# Supplementary note: a nanobody against an alphaproteobacterial toxin

## The surface covered by the binder

The binder covers a patch of the target where helices bearing both greasy and acidic side chains lie beside a strand with exposed backbone. The target is a toxin from Alphaproteobacteria, and the sequence shown may be one domain of it. The binder is a nanobody, which reaches the patch with its three variable loops, CDR1, CDR2 and CDR3. Structures and binding effects alike were computed from modelled interfaces, not measured.

Target sequence: MPAPEKQRYRLTPKALGDLEEIWRYSAETWSSDQADIYIDELSHLFETIAVSPDMARERTEFTPPVRIHPHRSHLIVYTMERDEVIILRLLGGAQNWQAILSALD

Starting nanobody sequence: QVQLVESGGGLVQAGGSLRLSCTASGRTLLVRYMAWFRQAPGKEREFLATVRWSSGSTYYMDSVKGRFTISRDKGKNTVYLQMDSLKPEDTAVYYCTAGFGIYSSNRYWGQGTQVTVSS

Folding the sequences together gives this model.
Amino acid sequence: MPAPEKQRYRLTPKALGDLEEIWRYSAETWSSDQADIYIDELSHLFETIAVSPDMARERTEFTPPVRIHPHRSHLIVYTMERDEVIILRLLGGAQNWQAILSALD
Amino acid sequence: QVQLVESGGGLVQAGGSLRLSCTASGRTLLVRYMAWFRQAPGKEREFLATVRWSSGSTYYMDSVKGRFTISRDKGKNTVYLQMDSLKPEDTAVYYCTAGFGIYSSNRYWGQGTQVTVSS
Repeated sequence: MPAPEKQRYRLTPKALGDLEEIWRYSAETWSSDQADIYIDELSHLFETIAVSPDMARERTEFTPPVRIHPHRSHLIVYTMERDEVIILRLLGGAQNWQAILSALD
Repeated sequence: QVQLVESGGGLVQAGGSLRLSCTASGRTLLVRYMAWFRQAPGKEREFLATVRWSSGSTYYMDSVKGRFTISRDKGKNTVYLQMDSLKPEDTAVYYCTAGFGIYSSNRYWGQGTQVTVSS
């Protein structure tokens, strides 16, 4: 693992809340062990996004523009700020994500 | 909110050993790794070692590899740093950190514990 200050990302407070909801739903639906496995999988995915942030196209139909990467039943919504990836939301595919994203600043 | 409390620092002679501990409390669901850093006077903070929480997979910087061992006890929400063959240049404040990912700026820090290695 390289030094922690290269190719960084951060989760917004909303994204941290989304992550806890994902854990809780996964734990209730399957098990706490499976929830931990999935959360760790998401952690690795965010590292991948931080290394290659252009892996999803920029969606200018939203203001501000965002990038959306699908993973399993979730959408990873993120943007770039300087050298940092900002994870904005983790939304379920069944949620009204277009409406949620249209309300972003 | 995750609180981290380090312990186990102190004064030791060169060639000696110390074991540092760091216990996490609060929103520990967000802790997917824990790590040790150190900062000597007048120097920048230095990453030393990390452990992934679920798997126990470890990574070490070359400067401490073979002398330091990181481990964790999931039941106690505690990470350890076993430091052997200590040298005067290991003198520093040792910090525990925890977070969601090693590349994430969403991380929490302890207050630090002083380690002093005398020749």

Residues are numbered sequentially along each chain, not by an antibody scheme. In the starting model, binder Arg27 and Arg32 in CDR1 formed salt bridges with target Glu20 and with Asp36 and Asp40, respectively. Binder Leu29 and Leu30 lay against target Trp23 and Leu16. Binder Phe100 in CDR3 sat among target Tyr9, Leu19, Ile39, Ser43 and Phe46, while binder residues 103 to 106 ran along the target strand around Tyr9 to Leu11. In each step below, substitutions were made in the parent, meaning the best design so far.

## CDR2 and the CDR3 glycine

Step 1 made R52H in CDR2. The parent's Arg52 made only slight contact with target Ser43, His44 and Glu47. Computed binding went up, and His52 was carried forward. The histidine hydrogen-bonded to target Asp40 and packed against it. A polar ring beside an acid is a plausible source of the gain, although contacts elsewhere in CDR3 also shifted.

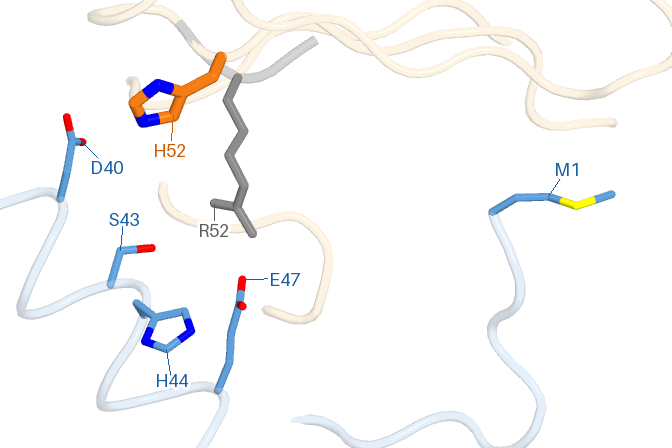
Close-up of R52H, with the old side chain in gray, the new one in orange and target Met1, Asp40, Ser43, His44 and Glu47 in blue. Throughout, dashed lines are the polar contacts of just the one model drawn; some don't hold up in repeat predictions, and the text doesn't count them.

Step 2 made G101L in CDR3. Gly101 lay close to target Tyr9, Ser43 and Glu47 but touched them only lightly. Predicted affinity was far lower, and the parent was kept. The model found no reliable placement for the leucine variant, so there are no new contacts to interpret. A bulky side chain may simply have lacked room where glycine had none.

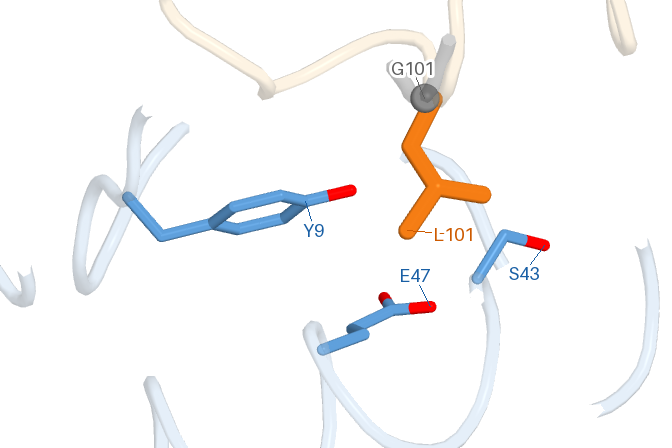
Close-up of G101L with target Tyr9, Ser43 and Glu47.

## CDR1 and the strand-facing part of CDR3

Step 3 combined L29S in CDR1 with Y103M in CDR3. Leu29 packed on target Trp23; Tyr103 packed on target Glu47 and paired backbone to backbone with Tyr9. With both changes in place, predicted affinity increased, and the pair was carried forward. Ser29 still rested on Trp23. Met103 kept the Tyr9 pairing and added backbone and packing contacts with target Arg8. The broader contact around position 103 may have helped, but the substitutions arrived together and neither can be credited alone.

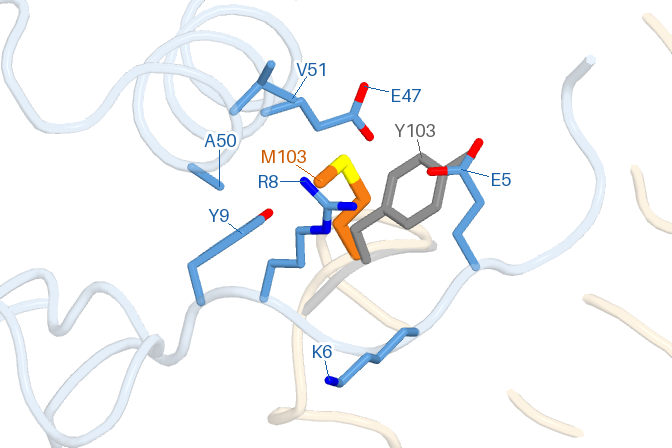
Close-up of Y103M with target Glu5, Lys6, Arg8, Tyr9, Glu47, Ala50 and Val51.

Step 4 combined L30Y in CDR1 with N106D in CDR3. Leu30 packed on target Leu16, Leu19 and Glu20. Asn106 packed on Arg10 and Leu11, and its side chain hydrogen-bonded to the backbone of Leu11. Computed binding went down sharply, so the parent stayed. Tyr30 lost its packing on Glu20, while Asp106 kept the hydrogen bond but no longer packed on Leu11. These modest losses do not fully explain so large a fall, nor do they show which substitution mattered more.

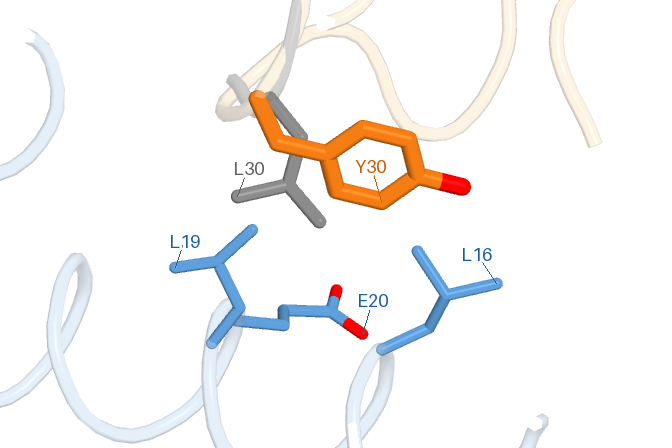
Close-up of L30Y with target Leu16, Leu19 and Glu20.

## The charged margins

Step 5 made R107Q at the end of CDR3. Arg107 only grazed target Pro4, Glu5 and Gln7. Predicted affinity was essentially unchanged, and the parent was retained. Gln107 had no steady contact with the target, and nearby Ile102 stopped packing on target Pro2. Since the arginine had been doing little, its charge was probably of little value here.

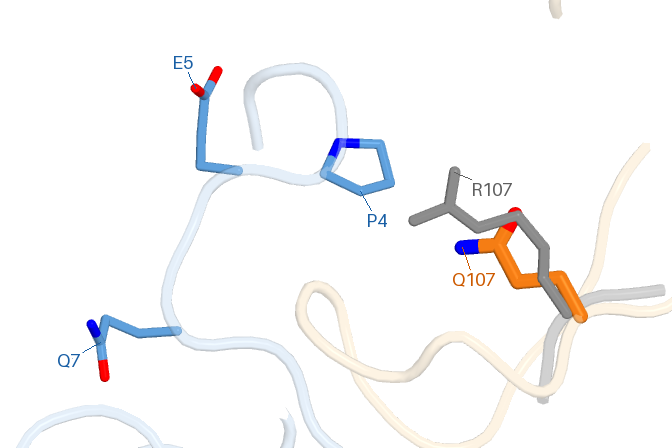
Close-up of R107Q with target Pro4, Glu5 and Gln7.

Step 6 made R27E in CDR1. Arg27 packed on target Glu20 and formed a salt bridge with it. Computed binding dropped steeply, and the parent was kept. No dependable pose emerged for the variant. The likely reason is charge: the substitution replaced an attractive pairing with two acids facing each other.

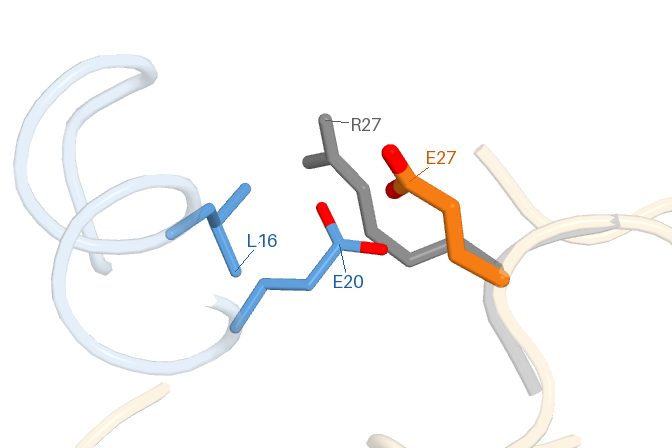
Close-up of R27E, laid onto the earlier design's pose, with target Leu16 and Glu20.

## The CDR3 phenylalanine and the loop's end

Step 7 made F100I in CDR3. Phe100 packed on target Leu11, Leu19, Ile39, Leu42, Ser43 and Phe46, and its backbone hydrogen-bonded to Ser43. Predicted affinity neither rose nor fell appreciably, and the parent stayed. Ile100 kept the backbone bond but, of the packing, only that on Leu19. The lost contacts would suggest a penalty that the prediction did not show; perhaps keeping a greasy side chain in this greasy site was enough.

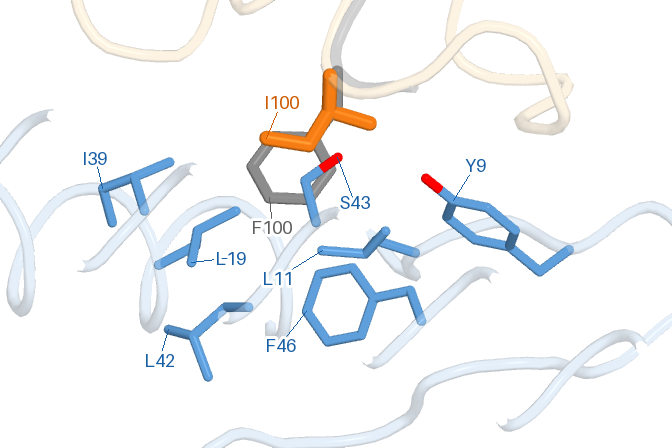
Close-up of F100I with target Tyr9, Leu11, Leu19, Ile39, Leu42, Ser43 and Phe46.

Step 8 made R107S, again replacing the arginine that lightly touched target Pro4, Glu5 and Gln7. Computed binding held level, and the parent was retained. Ser107 made no lasting contact, and Ile102 again lost its packing on Pro2. As with glutamine, removing a weakly engaged charge appeared to cost little.

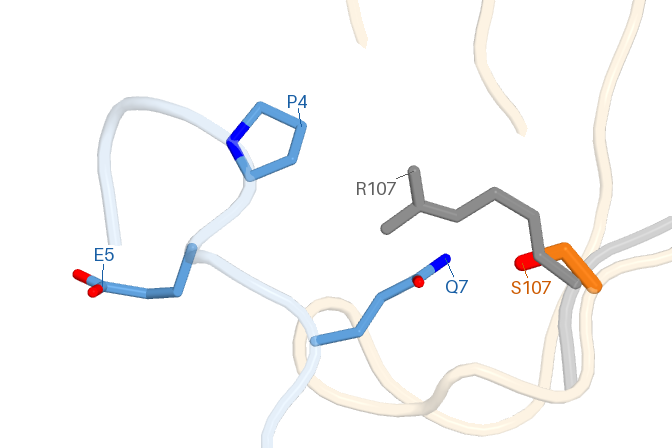
Close-up of R107S with target Pro4, Glu5 and Gln7.

## CDR1 against the acidic helix

Step 9 made R32K. Arg32 formed salt bridges with target Asp36 and Asp40 and packed on Ile39 and Asp40. Predicted affinity decreased by a wide margin, and the parent was kept. Lys32 preserved the salt bridges and the packing on Ile39 but not the packing on Asp40, and binder Phe100 lost its contact with Leu11. Positive charge alone therefore seemed insufficient; arginine's broader charged group may suit the site better, though the contacts do not account for the full drop.

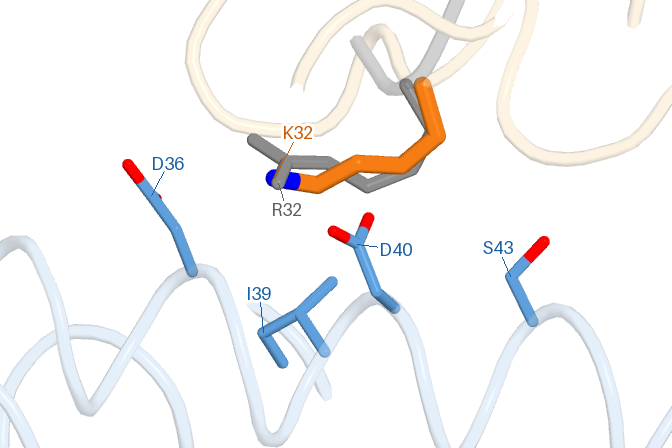
Close-up of R32K with target Asp36, Ile39, Asp40 and Ser43.

Step 10 made S29Y. Ser29 packed on target Trp23. The outcome was close to a tie in predicted affinity, and the parent stayed. Tyr29 kept Trp23 and added packing on Glu20, but neighboring Leu30 lost its contacts with Leu19 and Glu20, and Arg32 no longer packed on Asp40. The new aromatic contact was probably offset by these losses.

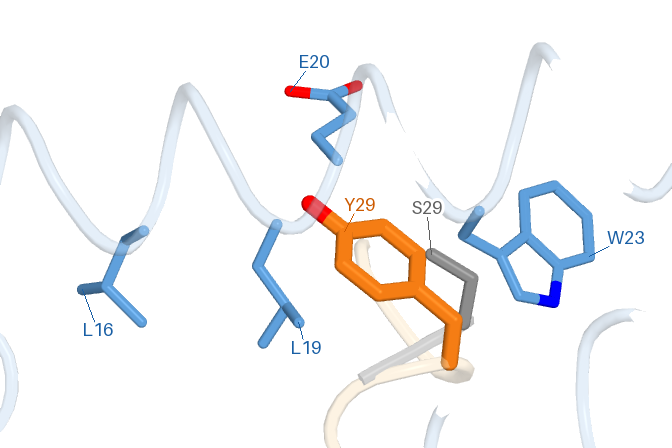
Close-up of S29Y with target Leu16, Leu19, Glu20 and Trp23.

## The middle of CDR3

Step 11 made G101Y. As before, Gly101 came only lightly against target Tyr9, Ser43 and Glu47. Computed binding went down, and the parent was retained. Tyr101 did pack on target Gln7 and Tyr9, but the whole pose shifted and Phe100 lost its contact with Ile39. The size of the tyrosine probably forced that adjustment, and its own new contacts did not make up for it.

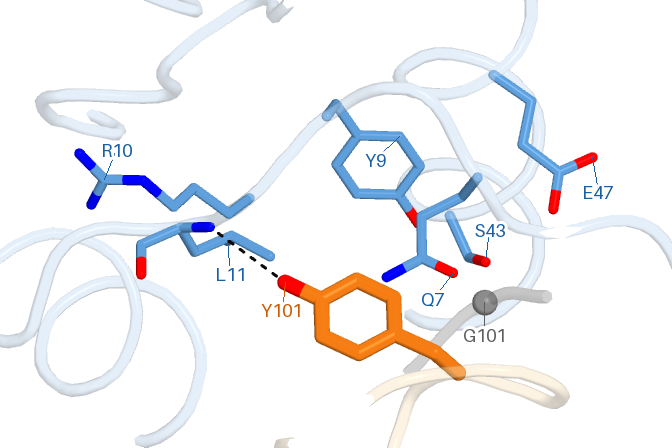
Close-up of G101Y with target Gln7, Tyr9, Arg10, Leu11, Ser43 and Glu47.

Step 12 made M103Q. Met103 packed on target Arg8, Tyr9 and Glu47 and paired through its backbone with Arg8 and Tyr9. Predicted affinity barely moved, and the parent was kept. Gln103 reproduced all of these contacts, although Ile102 lost its packing on Pro2. Glutamine is similar in length to methionine, which may be why the exchange was tolerated despite the change in polarity.

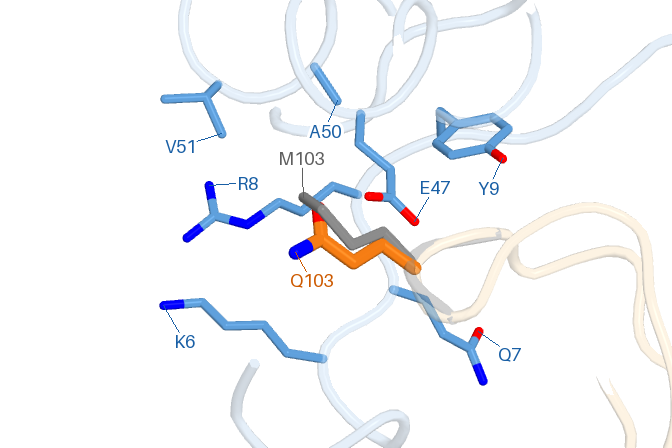
Close-up of M103Q with target Lys6, Gln7, Arg8, Tyr9, Glu47, Ala50 and Val51.

## CDR2 beside the acidic helix

Step 13 made H52R. In this parent, His52 touched target Asp40 only slightly. Predicted affinity was higher, and Arg52 was carried forward. The arginine hydrogen-bonded to target His44, packed on it and formed a salt bridge with Glu47. This restored the starting residue, but in a changed setting, where its long, charged side chain engaged the target more firmly than before. That may explain why the preference reversed.

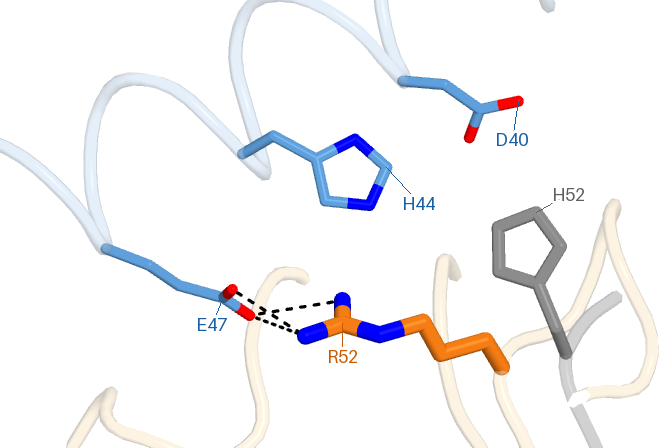
Close-up of H52R with target Asp40, His44 and Glu47.

Step 14 combined R32I in CDR1 with R107A in CDR3. Arg32 formed salt bridges with target Asp36 and Asp40 and packed on Ile39, Asp40 and Ser43; Arg107 had no steady contact. Computed binding fell heavily, and the parent stayed. Ile32 kept the packing but could not form the salt bridges, and a new one from Arg52 to Asp40 did not compensate. Losing the charge at position 32 is the likelier cause, since other replacements of Arg107 had little predicted effect.

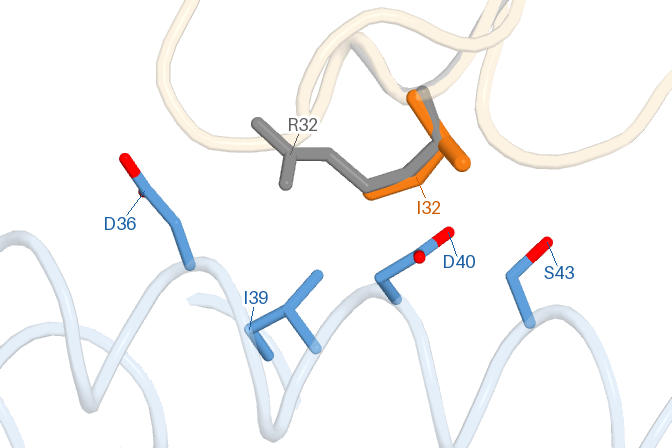
Close-up of R32I with target Asp36, Ile39, Asp40 and Ser43.

## The greasy pocket and its neighbors

Step 15 made F100T. Phe100 packed on target Leu11, Leu19, Ile39, Leu42, Ser43 and Phe46, with its backbone bonded to Ser43. Predicted affinity was much lower, and the parent was retained. The model gave no trustworthy placement for the variant. Threonine is smaller and more polar than either phenylalanine or isoleucine, a likely handicap among these greasy residues.

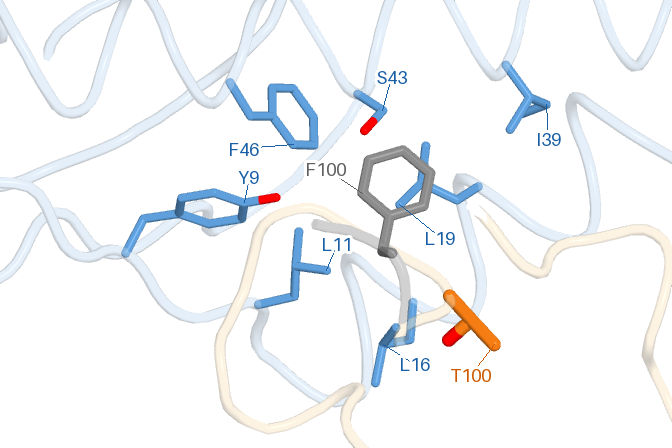
Close-up of F100T, laid onto the earlier design's pose, with target Tyr9, Leu11, Leu16, Leu19, Ile39, Ser43 and Phe46.

Step 16 combined L30H in CDR1 with G101I in CDR3. Leu30 packed on target Leu19, Glu20 and Ile39, while Gly101 lay lightly against Tyr9 and Ser43. Computed binding declined strongly, and the parent was kept. Neither new residue could be placed with confidence. Bulk at position 101 probably contributed, as other large residues there also lowered predicted affinity; the share due to histidine is unknown.

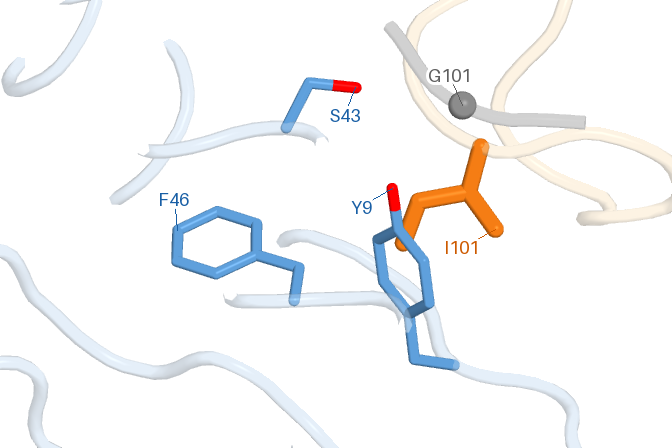
Close-up of G101I, laid onto the earlier design's pose, with target Tyr9, Ser43 and Phe46.

## The resulting interface and what the target wants

The best design overall was the parent established in Step 13. It differed from the starting nanobody only by L29S and Y103M, and its predicted affinity was far higher.

Final nanobody sequence: QVQLVESGGGLVQAGGSLRLSCTASGRTSLVRYMAWFRQAPGKEREFLATVRWSSGSTYYMDSVKGRFTISRDKGKNTVYLQMDSLKPEDTAVYYCTAGFGIMSSNRYWGQGTQVTVSS

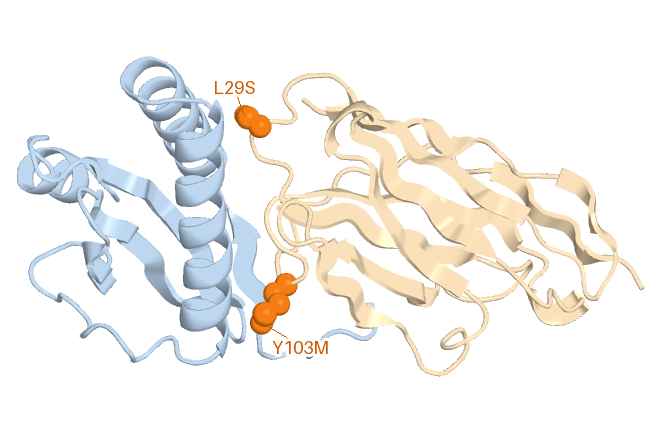
The whole final complex, with the target in pale blue, the binder in pale orange and the side chains that differ from the start as orange spheres.

The predictions favor a binder that answers the target's acids with well-placed arginines. Arg27 faces Glu20, where an acid should be avoided. Arg32 faces Asp36 and Asp40, and even lysine was a poor substitute. Position 52 depends more on its surroundings: histidine was preferred at first, arginine later, each when it made the firmer polar contact.

Between the helices, position 100 calls for a greasy side chain. Phenylalanine and isoleucine were predicted to be nearly equal, whereas threonine was strongly disfavored. Position 101 is best left as glycine, since every larger residue tried there accompanied a predicted loss. Leucine at position 30 also looks worth keeping, but more cautiously, because its replacements were tested only alongside other changes.

Along the strand, position 103 accepts methionine or glutamine, while the backbone pairing with Tyr9 persists. Ser105 and Asn106 also contact this edge; Ser105 was never varied, and Asn106 was changed only in combination. Position 29 tolerates serine or tyrosine against Trp23. The separate contributions of L29S and Y103M remain unresolved. Position 107 appears to matter little, so the predictions favor spending design effort on the acidic helix, the greasy pocket and the strand instead.